Mutating a nanobody against a Duganella DUF6630 protein

The target was a DUF6630 domain-containing protein from Duganella.

Target sequence: MFKRLFGLISPPPAAPLPPPSDLLSDEGYARYKAGASGLTRLITRHLGEQESERLVRHVEAKYDSSGPTNIDEICWLFYDAMLDDEGQRRGQWFMLQVDWKASEEVAWQVQEMLAARGIEPVWQWDHEGKTVMQGLRDLSHWLASRPLSLLMVDYDTDSYYALIMETASVGQTITLGWEAGVKILGFEDFAATQGEE

Starting nanobody, numbered sequentially along the chain: QVQLQESGGGLVQAGGSLRLSCTTSGRTSSIYQMSWFRQAPGEEREFVGAIIASDGNTYYADSVKGRFTISRDNAKNTFYLQMNSLKTEDTAVYYCAALADSPKNKALFDAYWGQGTQVTVSS

Predicted complex (target, then binder):
């Protein structure tokens, strides 16, 4: 005797996430955790299955340890998971993080990010007398001759956060960012929000 | 305060074509990205493609690349999904979604969803 269950498509798409200042329900929190897992898997897939899955488990553990909270803490949990001691590693760099005063940190991080993608890190940029945003703009132009795009992770702080993604993945990356509670923009759209750089 | 309304779904034979529309209203100037998703019975929701409002660049999932095209008509506040060379595995409820800047927290997007429109591809 087989049980018959209509698996109908009755479930609607994921409900809108609550406003940032509201406490998250258990369901809302679980959806952000699932979004963070999906975003992590996408932005790290070029590092290989073992490292990508390690980072997915780490971000999930960070969320499990925290438990449900308000939306502001969710955004911070993702950034902290990528950048803490258990997050990204030298030789497998995938997210640039540079304080606005520290333009000398741009070149080495970008070179590692390119090398981790199997791309010869021939991008050369001299930081002397230049700002971080000038370096990121130079990088964005350099990437344009390749099927790669610079995406900015907009975490309203004194640091810049960036990803290098295949251009074909840009829309999916932005969507998964939203599901994770992480605002991701194309470089030019981000630059427009910054005013004079 | 963005409202979305899909239309254009229906029954079509494999190999055929269908065009879905998503009409937007309300605070449409805050929209950063419009996306199409689909969900087949018993499956997870799947990203189909997206268009960025600022530059009109489009992006597609591998499963539909080359067969589906996203376009827009700004005068009508309408986004389209042109689906060609349809296959039975394209059968699903198709949803449009808008990501718009959140007025309450600039580090976030607000998401808005349509109600969905059924596409059925028969052999």
């Amino acid at each position: 005797m087989f049980k018959r269950l209509f698996g109908l498509i009755s479930p609607p798409p994921a409900a809108p996430l609550p406003p940032p200042s509201d406490l998250l329900s258990d369901e809302g929190y679980a959806r952000y955790k699932a979004g963070a897992s999906g975003l992590t898997r996408l932005i790290t897939r070029h590092l290989g299955e073992q490292e990508s899955e390690r980072l997915v488990r780490h971000v999930e553990a960070k969320y499990d340890s925290s438990g449900p909270t308000n939306i502001d803490e969710i955004c911070w949990l993702f950034y902290d998971a990528m950048l803490d001691d258990e997050g990204q590693r030298r030789g497998q760099w995938f997210m640039l993080q540079v304080d606005w005063k520290a333009s000398e940190e741009v070149a080495w991080q970008v070179q590692e990010m390119l090398a981790a993608r199997g791309i010869e890190p021939v991008w050369q940029w001299d930081h002397e007398g230049k700002t971080v945003m000038q370096g990121l703009r130079d990088l964005s132009h350099w990437l344009a001759s390749r099927p790669l795009s610079l995406l900015m992770v907009d975490y309203d702080t004194d640091s810049y956060y960036a990803l290098i993604m295949e251009t074909a993945s840009v829309g999916q990356t932005i969507t998964l960012g939203w599901e994770a509670g992480v605002k991701i923009l194309g470089f030019e759209d981000f630059a427009a929000t910054q005013g004079e750089e | 305060q963005v409202q979305l309304q899909e239309s254009g779904g229906g029954l079509v034979q494999a190999g055929g074509s269908l065009r879905l529309s998503c009409t937007t209203s309300g605070r449409t100037s805050s929209i950063y990205q419009m996306s199409w998703f689909r969900q087949a019975p018993g499956e997870e929701r799947e990203f189909v493609g997206a268009i960025i409002a600022s530059d009109g660049n489009t992006y597609y999932a591998d499963s539909v690349k080359g067969r589906f095209t996203i376009s827009r008509d700004n005068a009508k506040n309408t986004f389209y999904l042109q689906m060609n060379s349809l296959k039975t595995e394209d059968t699903a409820v198709y949803y449009c979604a808008a990501l718009a800047d959140s007025p309450k927290n600039k580090a976030l997007f607000d998401a808005y969803w349509g109600q969905g429109t059924q596409v059925t591809v028969s052999s």

The structures and binding effects described here, however plausible, were computed rather than measured.

The first candidate, M34I/N105R, ranked better than the starting nanobody. In CDR3, Asn105 had formed a hydrogen bond with target Asp72. The longer, positively charged arginine made salt bridges to target Asp22 and Asp72 and lay against Ile71, although binder Asp101 lost its salt bridge to target Lys183. Position 34 in CDR1 made no persistent contact in either form, so the arginine was the likelier, though unproven, cause. The double mutant became the template.

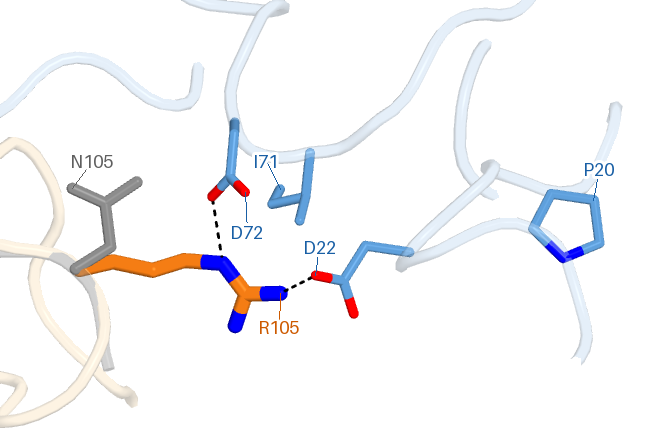
N105R near target Pro20, Asp22, Ile71 and Asp72, with the old side chain in gray, the new one in orange and target residues in blue. Only one of the repeated predictions is pictured each time, with dashes for its possible hydrogen bonds; the description keeps to bonds found in a majority of the models.

With Q33F in CDR1, predicted affinity increased. Gln33 had touched target Ile174 and hydrogen-bonded to Thr175; in a shifted pose, the phenyl ring rested on Gly171 and Ile174. Glycine leaves an open patch on a helix, which probably suited a flat ring. Elsewhere, binder Phe109 gained contact with target Leu185, while binder Tyr32 lost its hydrogen bond to target Asp189. Q33F was carried forward.

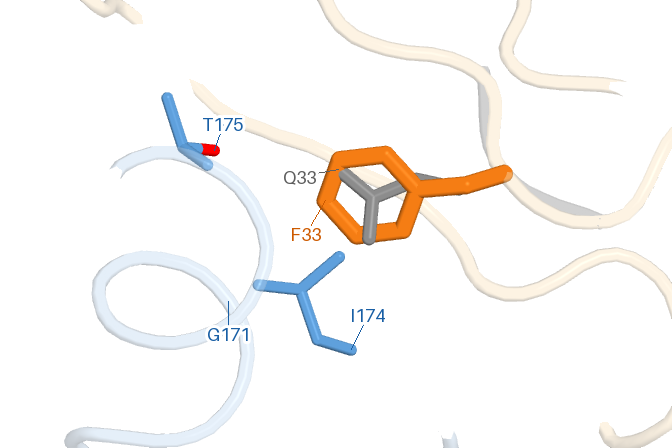
Q33F beside target Gly171, Ile174 and Thr175, with the old binder laid onto the new pose.

The candidate F33Q/L108G ranked far worse than this template. It withdrew the ring from target Gly171 and Ile174 and removed the CDR3 leucine that had touched target Ile71 and Gly181. No reliable model of the complex emerged. Glutamine had already been the poorer choice at position 33, and losing a second nonpolar side chain may have compounded the cost.

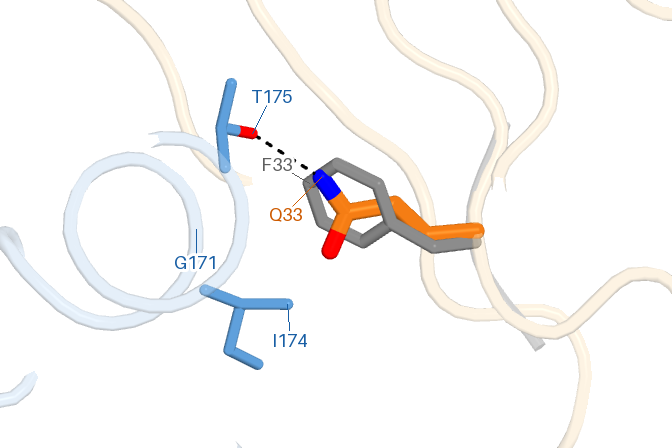
F33Q with target Gly171, Ile174 and Thr175.

The single mutant F109G was expected to be a much weaker binder. In CDR3, Phe109 had covered target Lys183 and Leu185, whereas the glycine variant could not be placed on the target with confidence. The ring probably supplied important packing against the leucine and the hydrocarbon stem of the lysine, and glycine may also have loosened the loop.

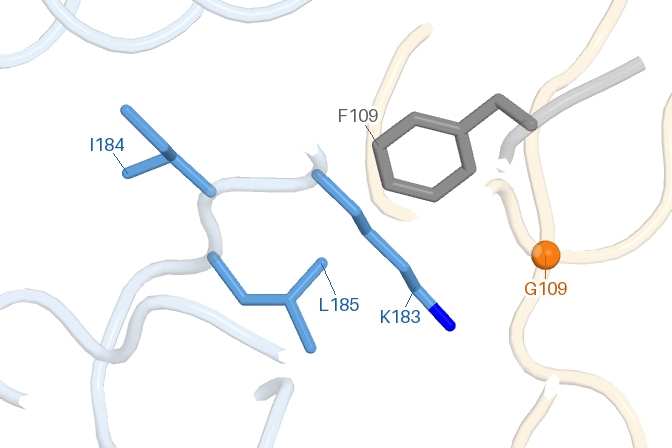
F109G with target Lys183, Ile184 and Leu185.

F33Y/Y59R greatly underperformed the template in silico. One mutation added a hydroxyl to the ring facing target Gly171 and Ile174; the other put a flexible, charged side chain where CDR2 Tyr59 had lain against target Val170 and Gly171. Both brought polarity to a largely nonpolar surface, but the pose was uncertain and neither could be singled out.

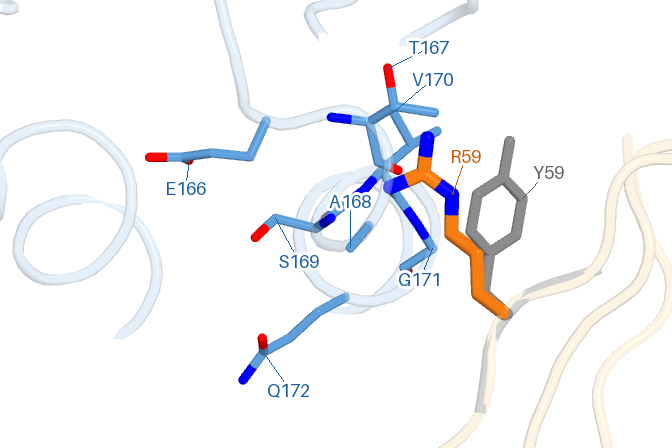
Y59R beside target residues Glu166 to Gln172, with the variant laid onto the earlier design's pose.

For F33E/L108Q, predicted affinity decreased sharply. Glu33 kept contact with target Ile174 and hydrogen-bonded to Thr175 but left Gly171. Gln108 traded the leucine's packing on target Ile71 and Gly181 for a hydrogen bond to the Ile71 backbone. Binder Tyr32 and Ala107 also gained hydrogen bonds, while Lys106 and Phe109 lost some packing. The new bonds apparently could not replace the lost packing, perhaps because polar groups must give up water to form them.

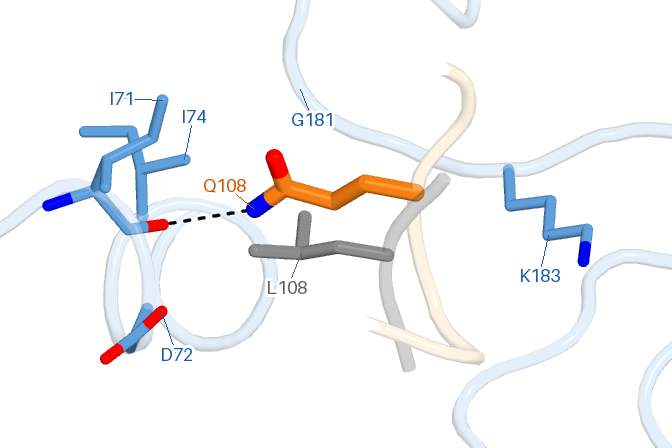
L108Q among target Ile71, Asp72, Ile74, Gly181 and Lys183.

Next came Y32E/F109R, which ranked far worse. In CDR1, Tyr32 had contacted target Ile174, Leu185 and Asp189 and hydrogen-bonded to the backbone of Gly186. The variant gave no dependable pose. Besides removing two rings, it could have brought like charges together, with Glu32 near target Asp189 and Arg109 near target Lys183.

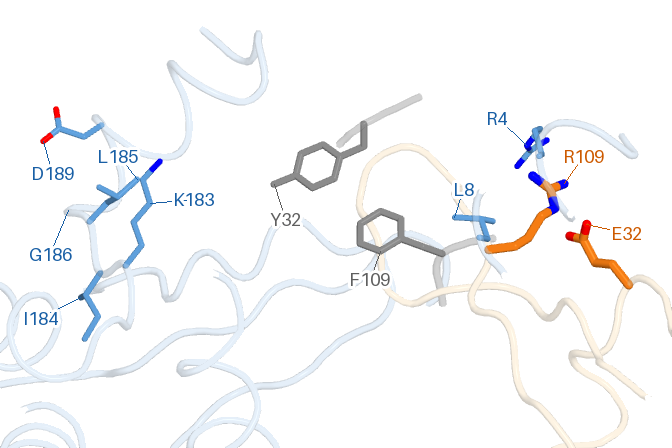
Y32E and F109R with target residues including Lys183, Leu185, Gly186 and Asp189.

A107E/F109V was expected to bind much more weakly than the template. The small Ala107 in CDR3 had touched target Tyr155, so glutamate there might have been repelled by the flanking Asp154 and Asp156. Valine, although hydrophobic, may have been too short to span target Lys183 and Leu185 as Phe109 had. Without a trustworthy pose, both explanations remained conjecture.

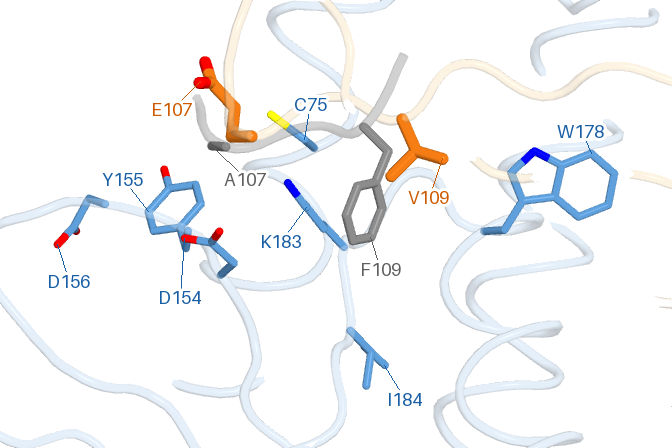
A107E and F109V with target residues including Asp154, Tyr155, Asp156 and Lys183.

The pair Y32V/F109Y underperformed by a wide margin in silico, and its binding geometry was unresolved. Valine lacked both the ring of Tyr32 and a hydroxyl to offer target Gly186. Tyrosine preserved the ring at position 109, but with the two mutations made together, it was unclear whether its extra hydroxyl was tolerated.

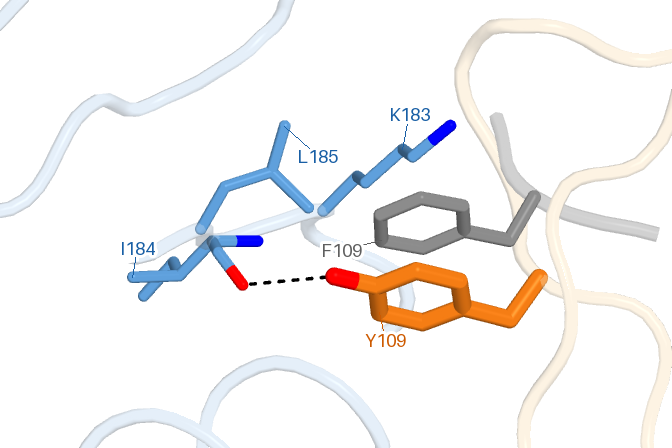
F109Y beside target Lys183, Ile184 and Leu185.

F33L/R105N brought a large decrease in predicted affinity. The pose shifted, and Leu33 reached target Ile174 but not Gly171. Asn105 made only a hydrogen bond to target Asp72, in place of the arginine's salt bridges and packing. Binder Tyr32 recovered its hydrogen bond to target Asp189, which apparently did little to offset the shorter reach at both mutated positions.

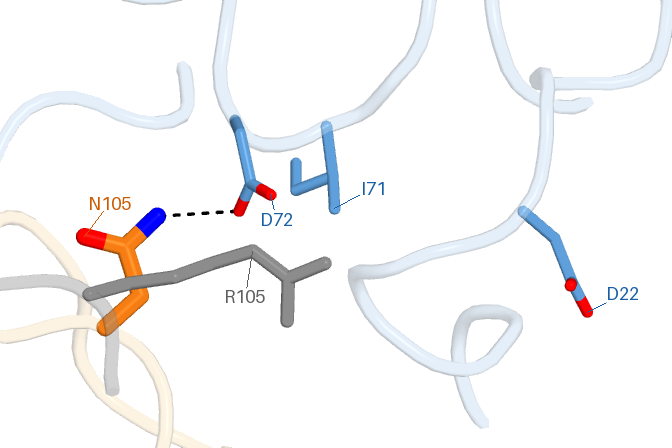
R105N with target Asp22, Ile71 and Asp72.

S54R/D101I ranked about level with the template. In CDR2, Arg54 replaced the serine's hydrogen bond to target Asp189 with a salt bridge and leaned on Glu188. In CDR3, Ile101 reached target Leu185 and Thr193, where aspartate had made no lasting contact. The pose moved, however, and binder Arg105 lost its salt bridge to target Asp22 and its packing against Ile71 and Asp72. Gains and losses may have cancelled, and the mutations were not kept.

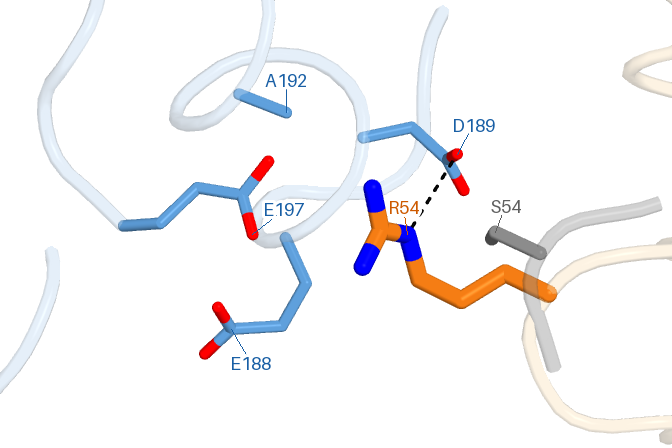
S54R near target Glu188, Asp189, Ala192 and Glu197.

D55N left predicted affinity essentially unchanged. Neither aspartate nor asparagine at this CDR2 position engaged the target consistently, which probably explained why removing the charge mattered so little. The template stayed as it was.

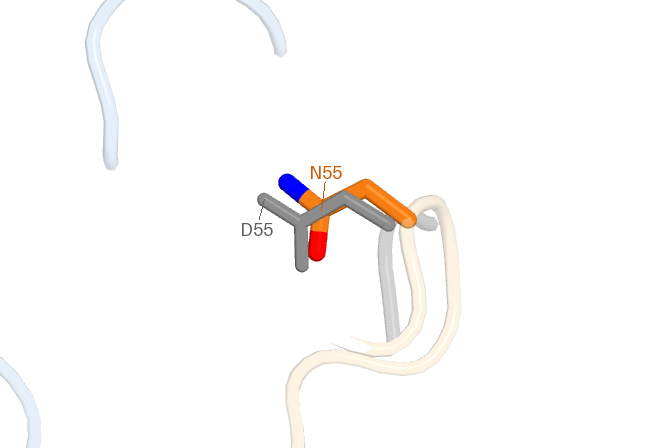
D55N, with no target residue close enough to be drawn.

The candidate S29D/A53V outperformed the template in silico. Neither position 29 in CDR1 nor position 53 in CDR2 held a stable contact with the target, before or after. The pose shifted and binder Ile52 came to rest on target Ile174, suggesting an indirect effect, but the contacts did not reveal which mutation was responsible. Both entered the template.

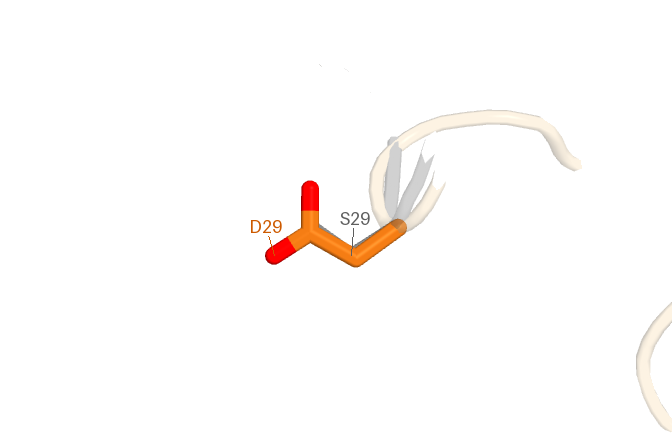
S29D, with the old binder laid onto the new pose and no target residue near enough to show.

Y59P ranked far worse than the updated template. Tyr59 had stretched across target Thr167, Val170 and Gly171, whereas proline touched only Gly171. Reduced coverage of the helix was a likely cause, although proline might also have strained the binder's backbone.

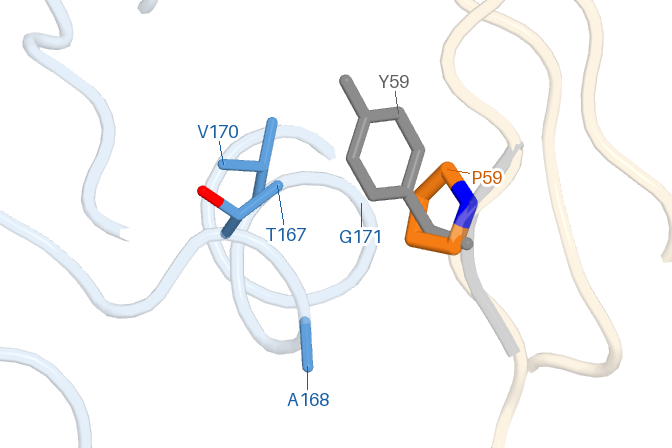
Y59P against target Thr167, Ala168, Val170 and Gly171.

With R105Q/K106Y in CDR3, the nanobody was expected to be a far weaker binder. Arg105 had paired with target Asp72 and lain against Pro20 and Ile71; the neutral glutamine merely grazed Leu17. Tyr106 kept the backbone hydrogen bond to target Lys183 but exchanged the lysine's contact with Asp156 for packing and a hydrogen bond with Asp154. Removing two positive charges beside acidic target residues plausibly hurt, though their shares could not be separated. Neither mutation was retained.

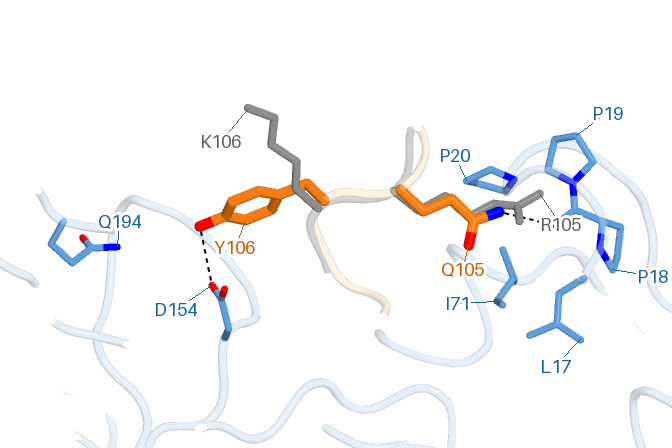
R105Q and K106Y with target residues including Leu17, Pro20, Ile71 and Asp154.

The best design overall carried S29D/Q33F/M34I/A53V/N105R. It ranked far better than the starting nanobody, and its interface was predicted with confidence.

Final sequence: QVQLQESGGGLVQAGGSLRLSCTTSGRTDSIYFISWFRQAPGEEREFVGAIIVSDGNTYYADSVKGRFTISRDNAKNTFYLQMNSLKTEDTAVYYCAALADSPKRKALFDAYWGQGTQVTVSS

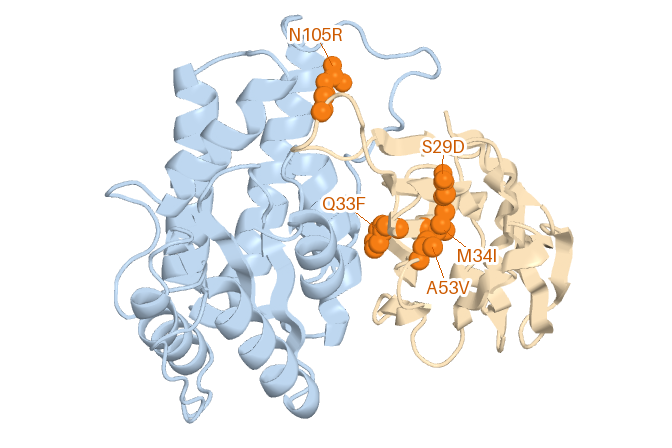
The whole final complex, with the target in pale blue, the binder in pale orange and the side chains that differ from the start as orange spheres.

Taken together, the predictions favored a binder that covered the target helix from Thr167 to Trp178 with aromatic and other nonpolar side chains. Binder Phe33 and Tyr59, each supported by a single mutation, lay over target Gly171. Binder Phe37, Phe47 and Ile52 also met this helix, and Leu99, Ala111 and Trp113 gathered around target Trp178, though these six were never varied. Along target Lys183 to Gly186, the predictions favored phenylalanine at binder position 109 and, on evidence from paired mutations only, tyrosine at 32. With the same caveat, they favored a long, positive side chain at 105 facing target Asp72, lysine at 106 and a hydrophobic residue at 108. Asp29 and Val53 were favored as a pair, despite lacking steady contacts of their own.

The changes to avoid, according to the predictions, were those that shrank the interface rings, traded nonpolar packing for polar or charged groups, or stripped positive charge from CDR3. Added hydrogen bonds and salt bridges brought no predicted benefit in the candidates that gave up established packing along the way.